# Changing a nanobody at a Pseudomonas zinc-finger protein

Target sequence: MLMTLDCPRCQQGHIRPMRIISTQELIWVCEECEASWVSQNAISKNSFEDYGTVMESKGLKPLWSELEPQ

Starting nanobody: QVQLQESGGGLVQAGESLRLSCAASGGTFSSYKMGWFRQAPGKEREFVASITPFGSTNYAMDFVKGRFTISRDNSKNTLYLQMNSLKPEDTAVYYCAAQEQFRSARSPESYDYWGQGTQVTVSS

The predicted pose of the binder on its target:
């Protein structure tokens, strides 16, 4: 069963766990506003990272094709 | 880069249905979030619906959910919008759009590729 959570940052999107294909790491990402978290327990309005910034720090483009939903 | 072409627009009476198609070429369709937007005369382009590469959908909440259904067929590189129970206020040019990089579904500025639009006219 896929888990979906309402995004506390934008209140418009749902948050999904995704696997980053190139690194196999798990990331929790809002499908609407790009906010991301390292775990479900870390999800909050006040402590998120931008998905683009996270992917750039790993040397990756922030493409849809780099994500596989869990 | 992807090229997009809409079809299926036309003139219909209120209460009728139309299905719009958007054919994609020149890119990797399966890797894009796709969206439908519309623009009525004198108004700004507004979000209608989006669908991620994984099939998750998002709809403009108040006026299209329940009447419109977005879908995609990655094997045919085609995006669809099924529009049921059409109303005169749905009259607009409808645009399909694609985004390669992960961004918001609702802002036209987050989409990099656009079709030329197809006119939908709903008479009372």
């Amino acid at each position: 069963m896929l888990m979906t959570l309402d995004c506390p940052r934008c209140q418009q999107g749902h948050i999904r766990p995704m696997r980053i294909i190139s690194t196999q790491e798990l990331i929790w990402v809002c499908e609407e506003c790009e906010a991301s978290w390292v775990s479900q327990n870390a999800i909050s309005k006040n402590s998120f990272e931008d998905y683009g910034t996270v992917m750039e720090s790993k040397g990756l483009k922030p493409l849809w094709s780099e994500l596989e939903p869990q | 880069q992807v090229q997009l072409q809409e079809s299926g627009g036309g003139l219909v009476q209120a209460g009728e249905s139309l299905r719009l198609s958007c054919a994609a070429s020149g890119g990797t369709f399966s890797s894009y979030k796709m969206g439908w937007f519309r623009q009525a005369p004198g108004k700004e382009r507004e979000f209608v619906a989006s669908i991620t590469p994984f099939g998750s959908t998002n709809y403009a909440m108040d006026f299209v959910k329940g009447r419109f259904t977005i879908s995609r067929d990655n094997s045919k590189n085609t995006l669809y919008l099924q529009m049921n129970s059409l109303k005169p206020e749905d009259t607009a040019v409808y645009y399909c759009a694609a985004q390669e990089q992960f961004r918001s579904a609702r802002s036209p500025e987050s989409y990099d590729y656009w079709g030329q639009g197809t006119q939908v006219t709903v008479s009372s």

The target is a transcription factor zinc-finger domain-containing protein from Pseudomonas, possibly just one domain of it. The site includes its helical residues Y51, W64 and S65, strand residues such as R16, M18, V29, E34, L67 and P69, and loop residues Q12, H14, E31, E32, P62 and L63.

All structures and binding effects here are computed predictions, not laboratory measurements. Numbering runs sequentially along each chain rather than following an antibody scheme. Every change is in the binder, and each mutant is built on and compared with the running best, initially the starting nanobody.

## CDR3 beside target E32

Q: What does A105S do in CDR3?

A: It is predicted to be advantageous and becomes the running best. Alanine bonds to target E32 through its backbone alone, while serine adds a side-chain hydrogen bond, a plausible source of the gain. Nearby contacts shift too: binder K33 gains a salt bridge to E32, while binder S104 loses its hydrogen bond there.

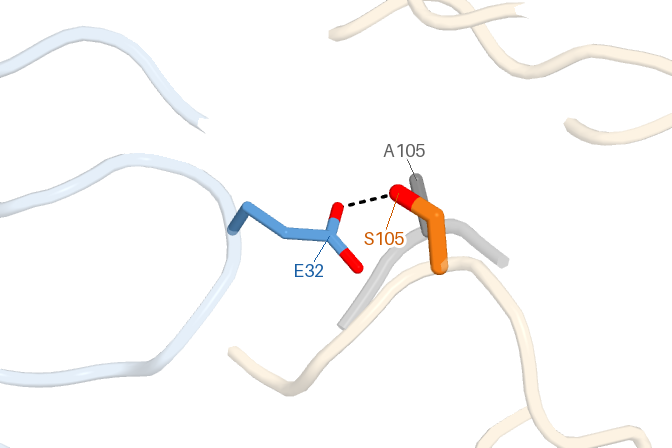
A105S beside target E32, with the old side chain gray, the new one orange and target residues blue. Each close-up shows one of several predicted models, with close polar atoms joined by dashes; the text goes by what most predictions agree on, which may be fewer bonds.

## The CDR1 and CDR2 face

Q: How does F54E fare in CDR2?

A: The change is predicted to be severely damaging and is dropped. Phenylalanine rests against target M18, W64, L67 and P69, whereas the mutant cannot be placed reliably on the target. A charged carboxylate probably suits this hydrophobic patch poorly.

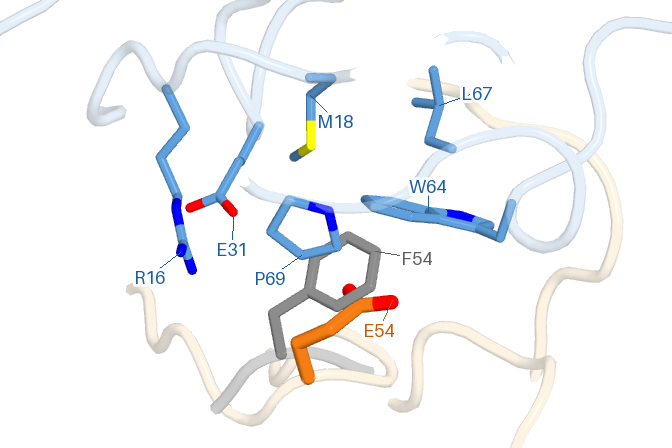
F54E with target R16, M18, E31, W64, L67 and P69.

Q: What about K33F in CDR1 together with T52S in CDR2?

A: The pair is predicted to be severely damaging, and neither is kept. Lysine bonds to the backbone of target E31 and pairs with E32, and both original residues lie against target W64. Phenylalanine cannot make those polar links and serine offers less surface, but the mutant's binding position is uncertain and neither change is isolated.

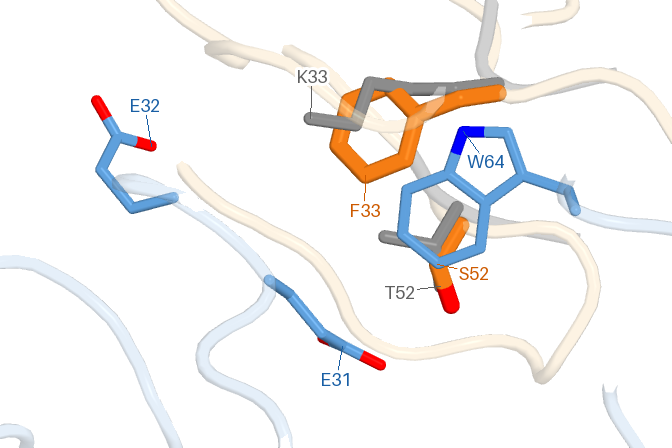
K33F and T52S with target E31, E32 and W64.

Q: What follows from N58D in CDR2?

A: This mutant is predicted to be damaging and is set aside. Asparagine hydrogen-bonds to the backbone of target Q12. Aspartate loses that bond and brings a negative charge near target E32, so repulsion is a likely cause. Binder K33 also loses its salt bridge.

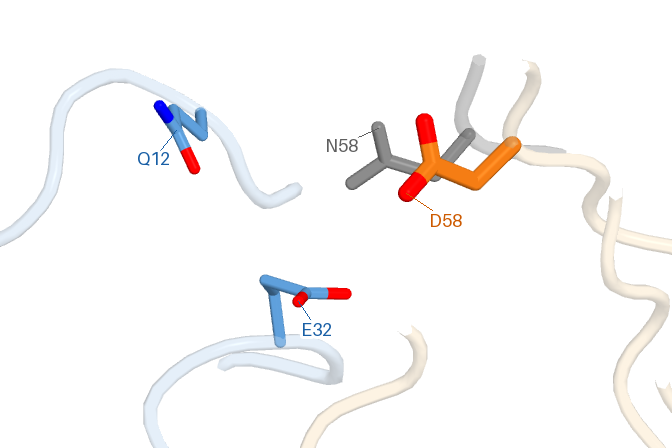
N58D with target Q12 and E32.

Q: How does F54I compare?

A: It is predicted to be severely damaging, so phenylalanine stays. Isoleucine touches target R16 and P69 but gives up M18, W64 and L67. Hydrophobicity alone seems insufficient, as the shorter, branched side chain does not span the patch.

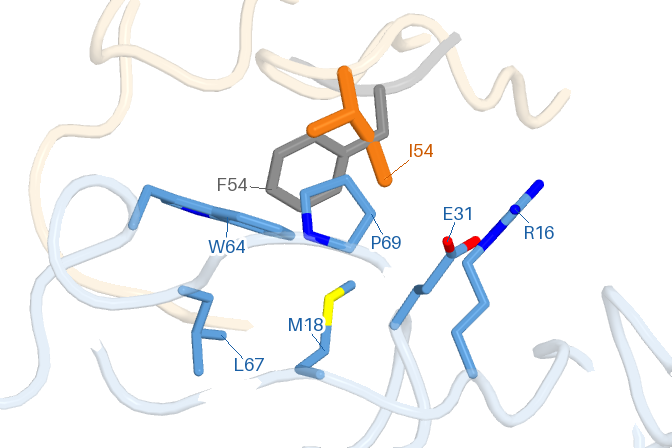
F54I with target R16, M18, E31, W64, L67 and P69.

## CDR3 and neighbouring position 54

Q: What happens with Q101T and R106F, both in CDR3?

A: Together they are predicted to be advantageous, and both enter the running best. Position 101 only grazes target P62, L63 and W64 with either residue. At 106, phenylalanine gives up arginine's hydrogen bond to target Q12 but lies against both Q12 and E32. That packing may help, though the credit cannot be divided.

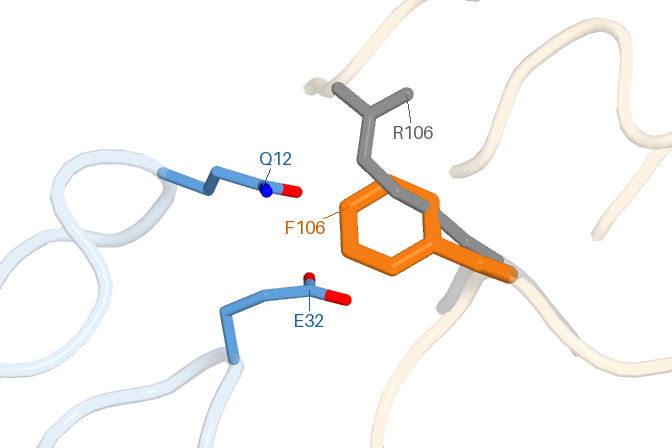
R106F with target Q12 and E32.

Q: What is the effect of E100Y in CDR3?

A: The change is predicted to be tolerated, with no clear gain, and is not adopted. Both residues touch target L63 and form a backbone-to-backbone hydrogen bond with W64. That bond needs no particular side chain, which may explain the indifference.

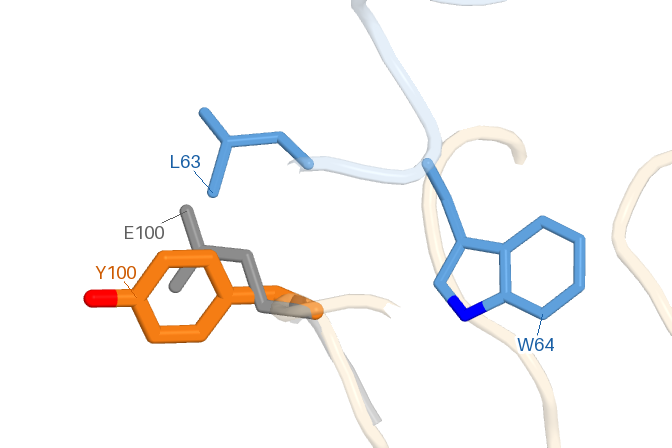
E100Y with target L63 and W64.

Q: What does F54I do alongside T101 and F106?

A: Here it is predicted to be damaging, and phenylalanine is retained. Isoleucine again reaches only target R16 and P69, suggesting that the CDR3 changes do not replace the ring's contacts with M18, W64 and L67.

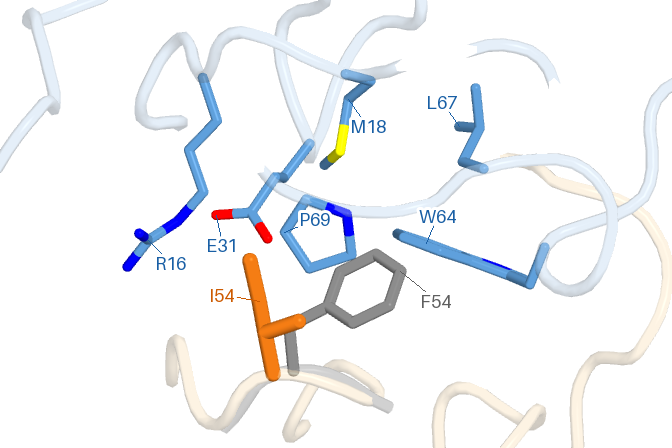
F54I with target R16, M18, E31, W64, L67 and P69.

Q: And F102L in CDR3?

A: This change is predicted to be advantageous and is carried forward. Leucine loses target L67 but keeps the packing against V29, E31, E34, Y51 and W64, and the backbone bond to P62. Elsewhere, binder S31 meets target S65, binder K33 bonds to the backbone of target E31, and binder F54 meets target R16. The smaller residue may let the other loops settle closer, since its own contacts do not explain the gain.

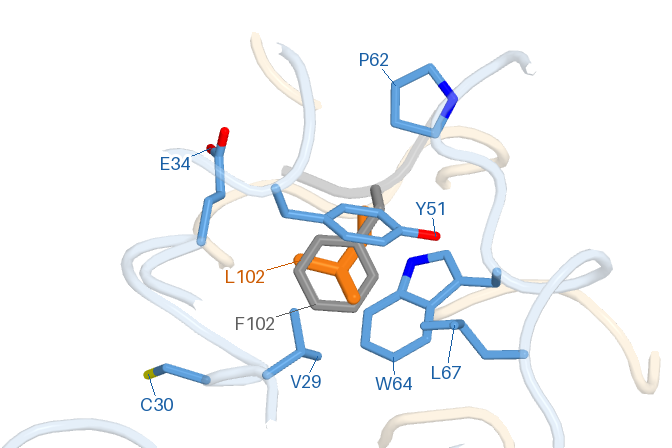
F102L with target V29, C30, E34, Y51, P62, W64 and L67.

## The rim of the interface

Q: How do S56T in CDR2 and S105T in CDR3 fare together?

A: They are predicted to be damaging, and both serines stay. Binder S56 bonds to target R16 and E31, but threonine keeps only E31. T105 still bonds to target E32 and adds packing, while binder K33 loses its salt bridge there. Either added methyl group could be disturbing this polar network.

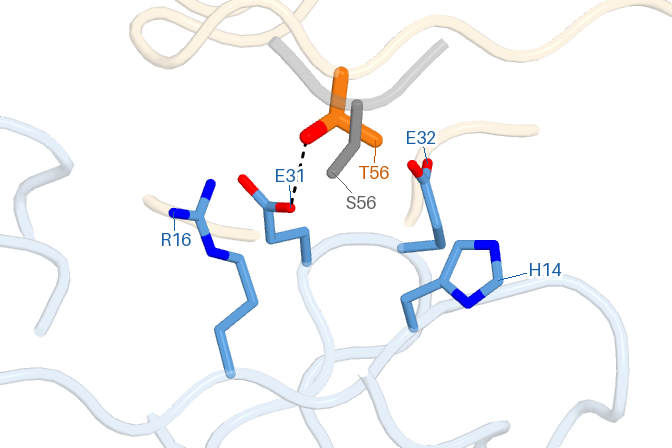
S56T with target H14, R16, E31 and E32.

Q: What about S31Y in CDR1 with S105Y?

A: The combination is predicted to be severely damaging and is discarded. Binder position 31 touches target S65 either way, but Y105 loses both hydrogen bonds to target E32 and hardly meets it. This points toward excess bulk at 105, although S31Y may contribute.

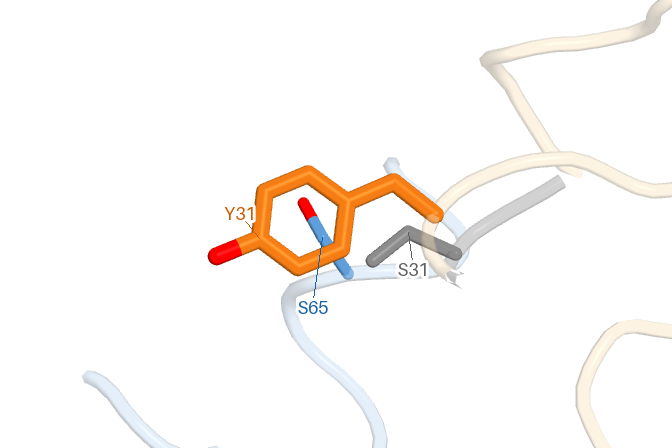
S31Y beside target S65.

Q: What does S56R do?

A: Arginine here is predicted to be damaging and is not kept. It lies against target H14, giving up serine's bonds to R16 and E31, and binder T52 also loses E31. The long side chain probably cannot fit where the small hydroxyl does, despite a charge complementary to glutamate.

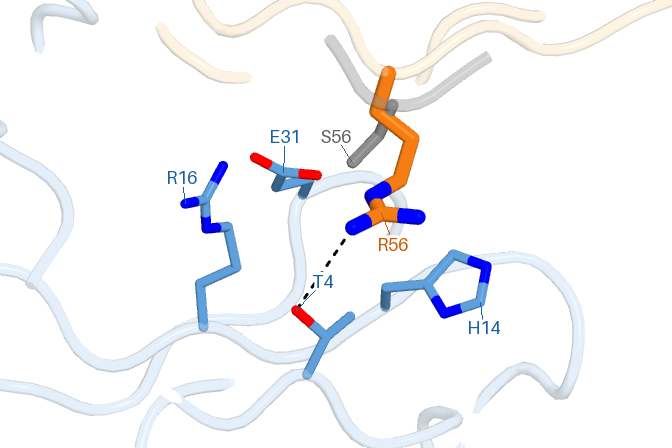
S56R with target T4, H14, R16 and E31.

Q: What comes of P53S in CDR2 with F106H?

A: This mutant is predicted to be severely damaging, leaving the running best unchanged. Proline sits against target W64, which serine only brushes. Histidine loses phenylalanine's packing on target Q12 and scarcely reaches E32. Both changes give up nonpolar contact, and proline may also brace its loop, so either could be responsible.

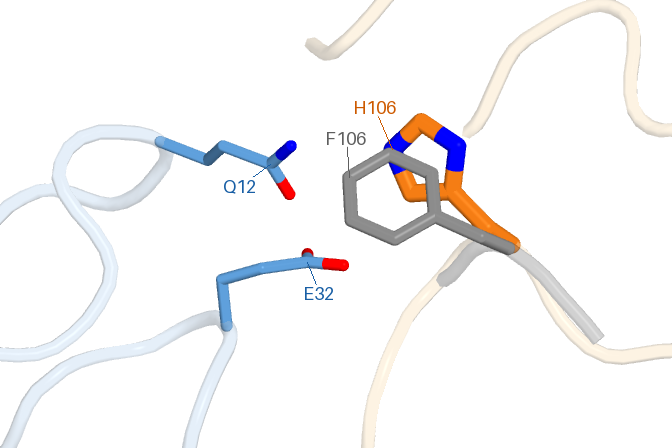
F106H with target Q12 and E32.

## Around target W64

Q: How does F54I behave with leucine at binder position 102?

A: It is predicted to be damaging and is dropped. Isoleucine retains contact with target R16 and P69 but loses M18, W64 and L67, along with a backbone hydrogen bond to R16. The ring's reach seems to matter in this background too.

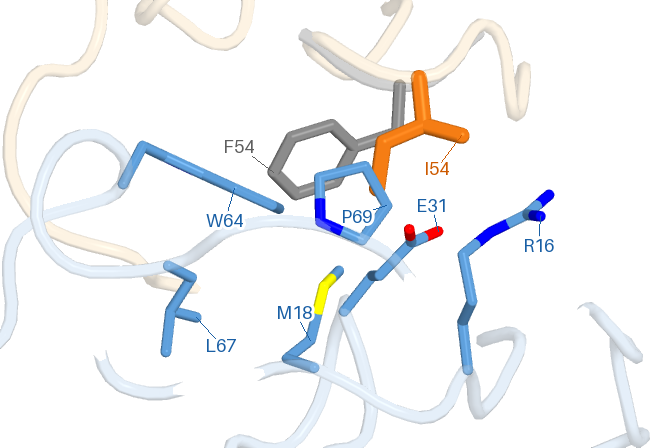
F54I with target R16, M18, E31, W64, L67 and P69.

Q: What is the result of T52F?

A: The change is predicted to be severely damaging, so threonine remains. Phenylalanine keeps the packing on target E31 and W64 and adds E32, but cannot hydrogen-bond to E31. Binder F54 and S56 both lose their hold on target R16, suggesting that the bulk displaces CDR2.

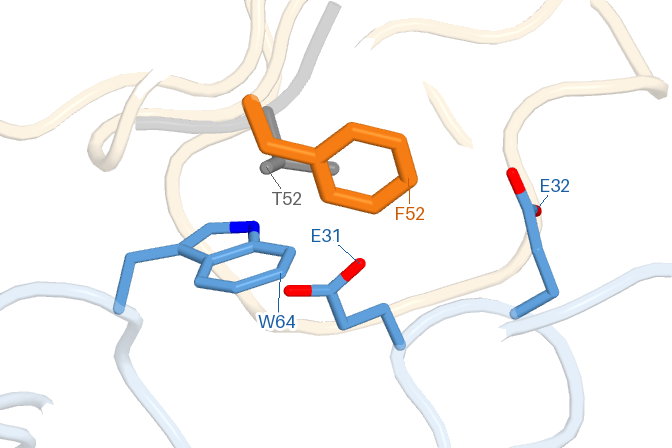
T52F with target E31, E32 and W64.

Q: How does L102Q fare?

A: Glutamine is predicted to be severely damaging and is not adopted. It keeps target Y51, W64 and the P62 backbone bond, and adds hydrogen bonds to the backbone of target C30 and C33. However, it loses packing on V29, E31 and E34. The new bonds apparently do not repay burying a polar amide where leucine or phenylalanine fits.

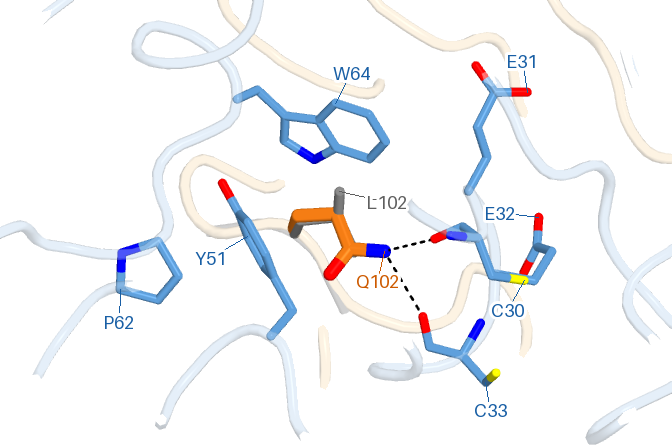
L102Q with target C30, E31, E32, C33, Y51, P62 and W64.

## The whole interface

The best design carries Q101T, F102L, A105S and R106F, all in CDR3. It is predicted to be strongly advantageous relative to the start, and its interface is modelled with confidence.

Final nanobody: QVQLQESGGGLVQAGESLRLSCAASGGTFSSYKMGWFRQAPGKEREFVASITPFGSTNYAMDFVKGRFTISRDNSKNTLYLQMNSLKPEDTAVYYCAAQETLRSSFSPESYDYWGQGTQVTVSS

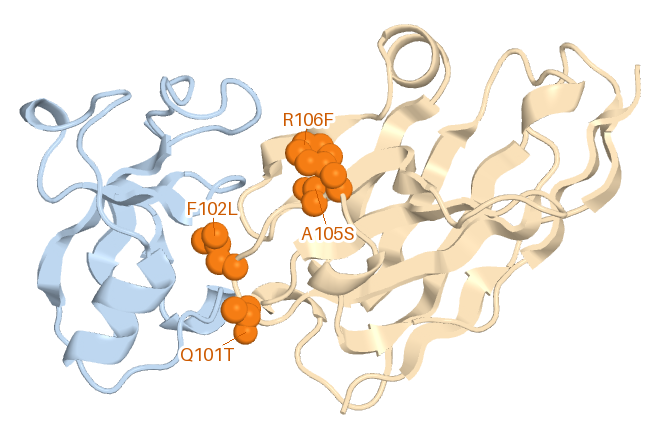
The final complex, with the target pale blue, the binder pale orange and side chains that differ from the start as orange spheres.

The predictions favor hydrophobic side chains on either side of target W64. Binder position 54 does best with phenylalanine spanning target M18, W64, L67 and P69. Position 102, against target V29 and Y51, prefers leucine to phenylalanine. Backbone bonds from binder 100 and 102 to target W64 and P62 persist across the substitutions tried, and position 100 accepts either glutamate or tyrosine.

Around target Q12, R16, E31 and E32, the predictions favor compact hydrogen-bonding residues: binder T52, S56, N58 and S105. Binder K33, P53, T101 and F106 also belong to the favored design, though they are tested only in paired changes.

The modelled results argue against isoleucine or glutamate at binder position 54, glutamine at 102, a negative charge at 58, and bulky side chains at 52, 56 and probably 105.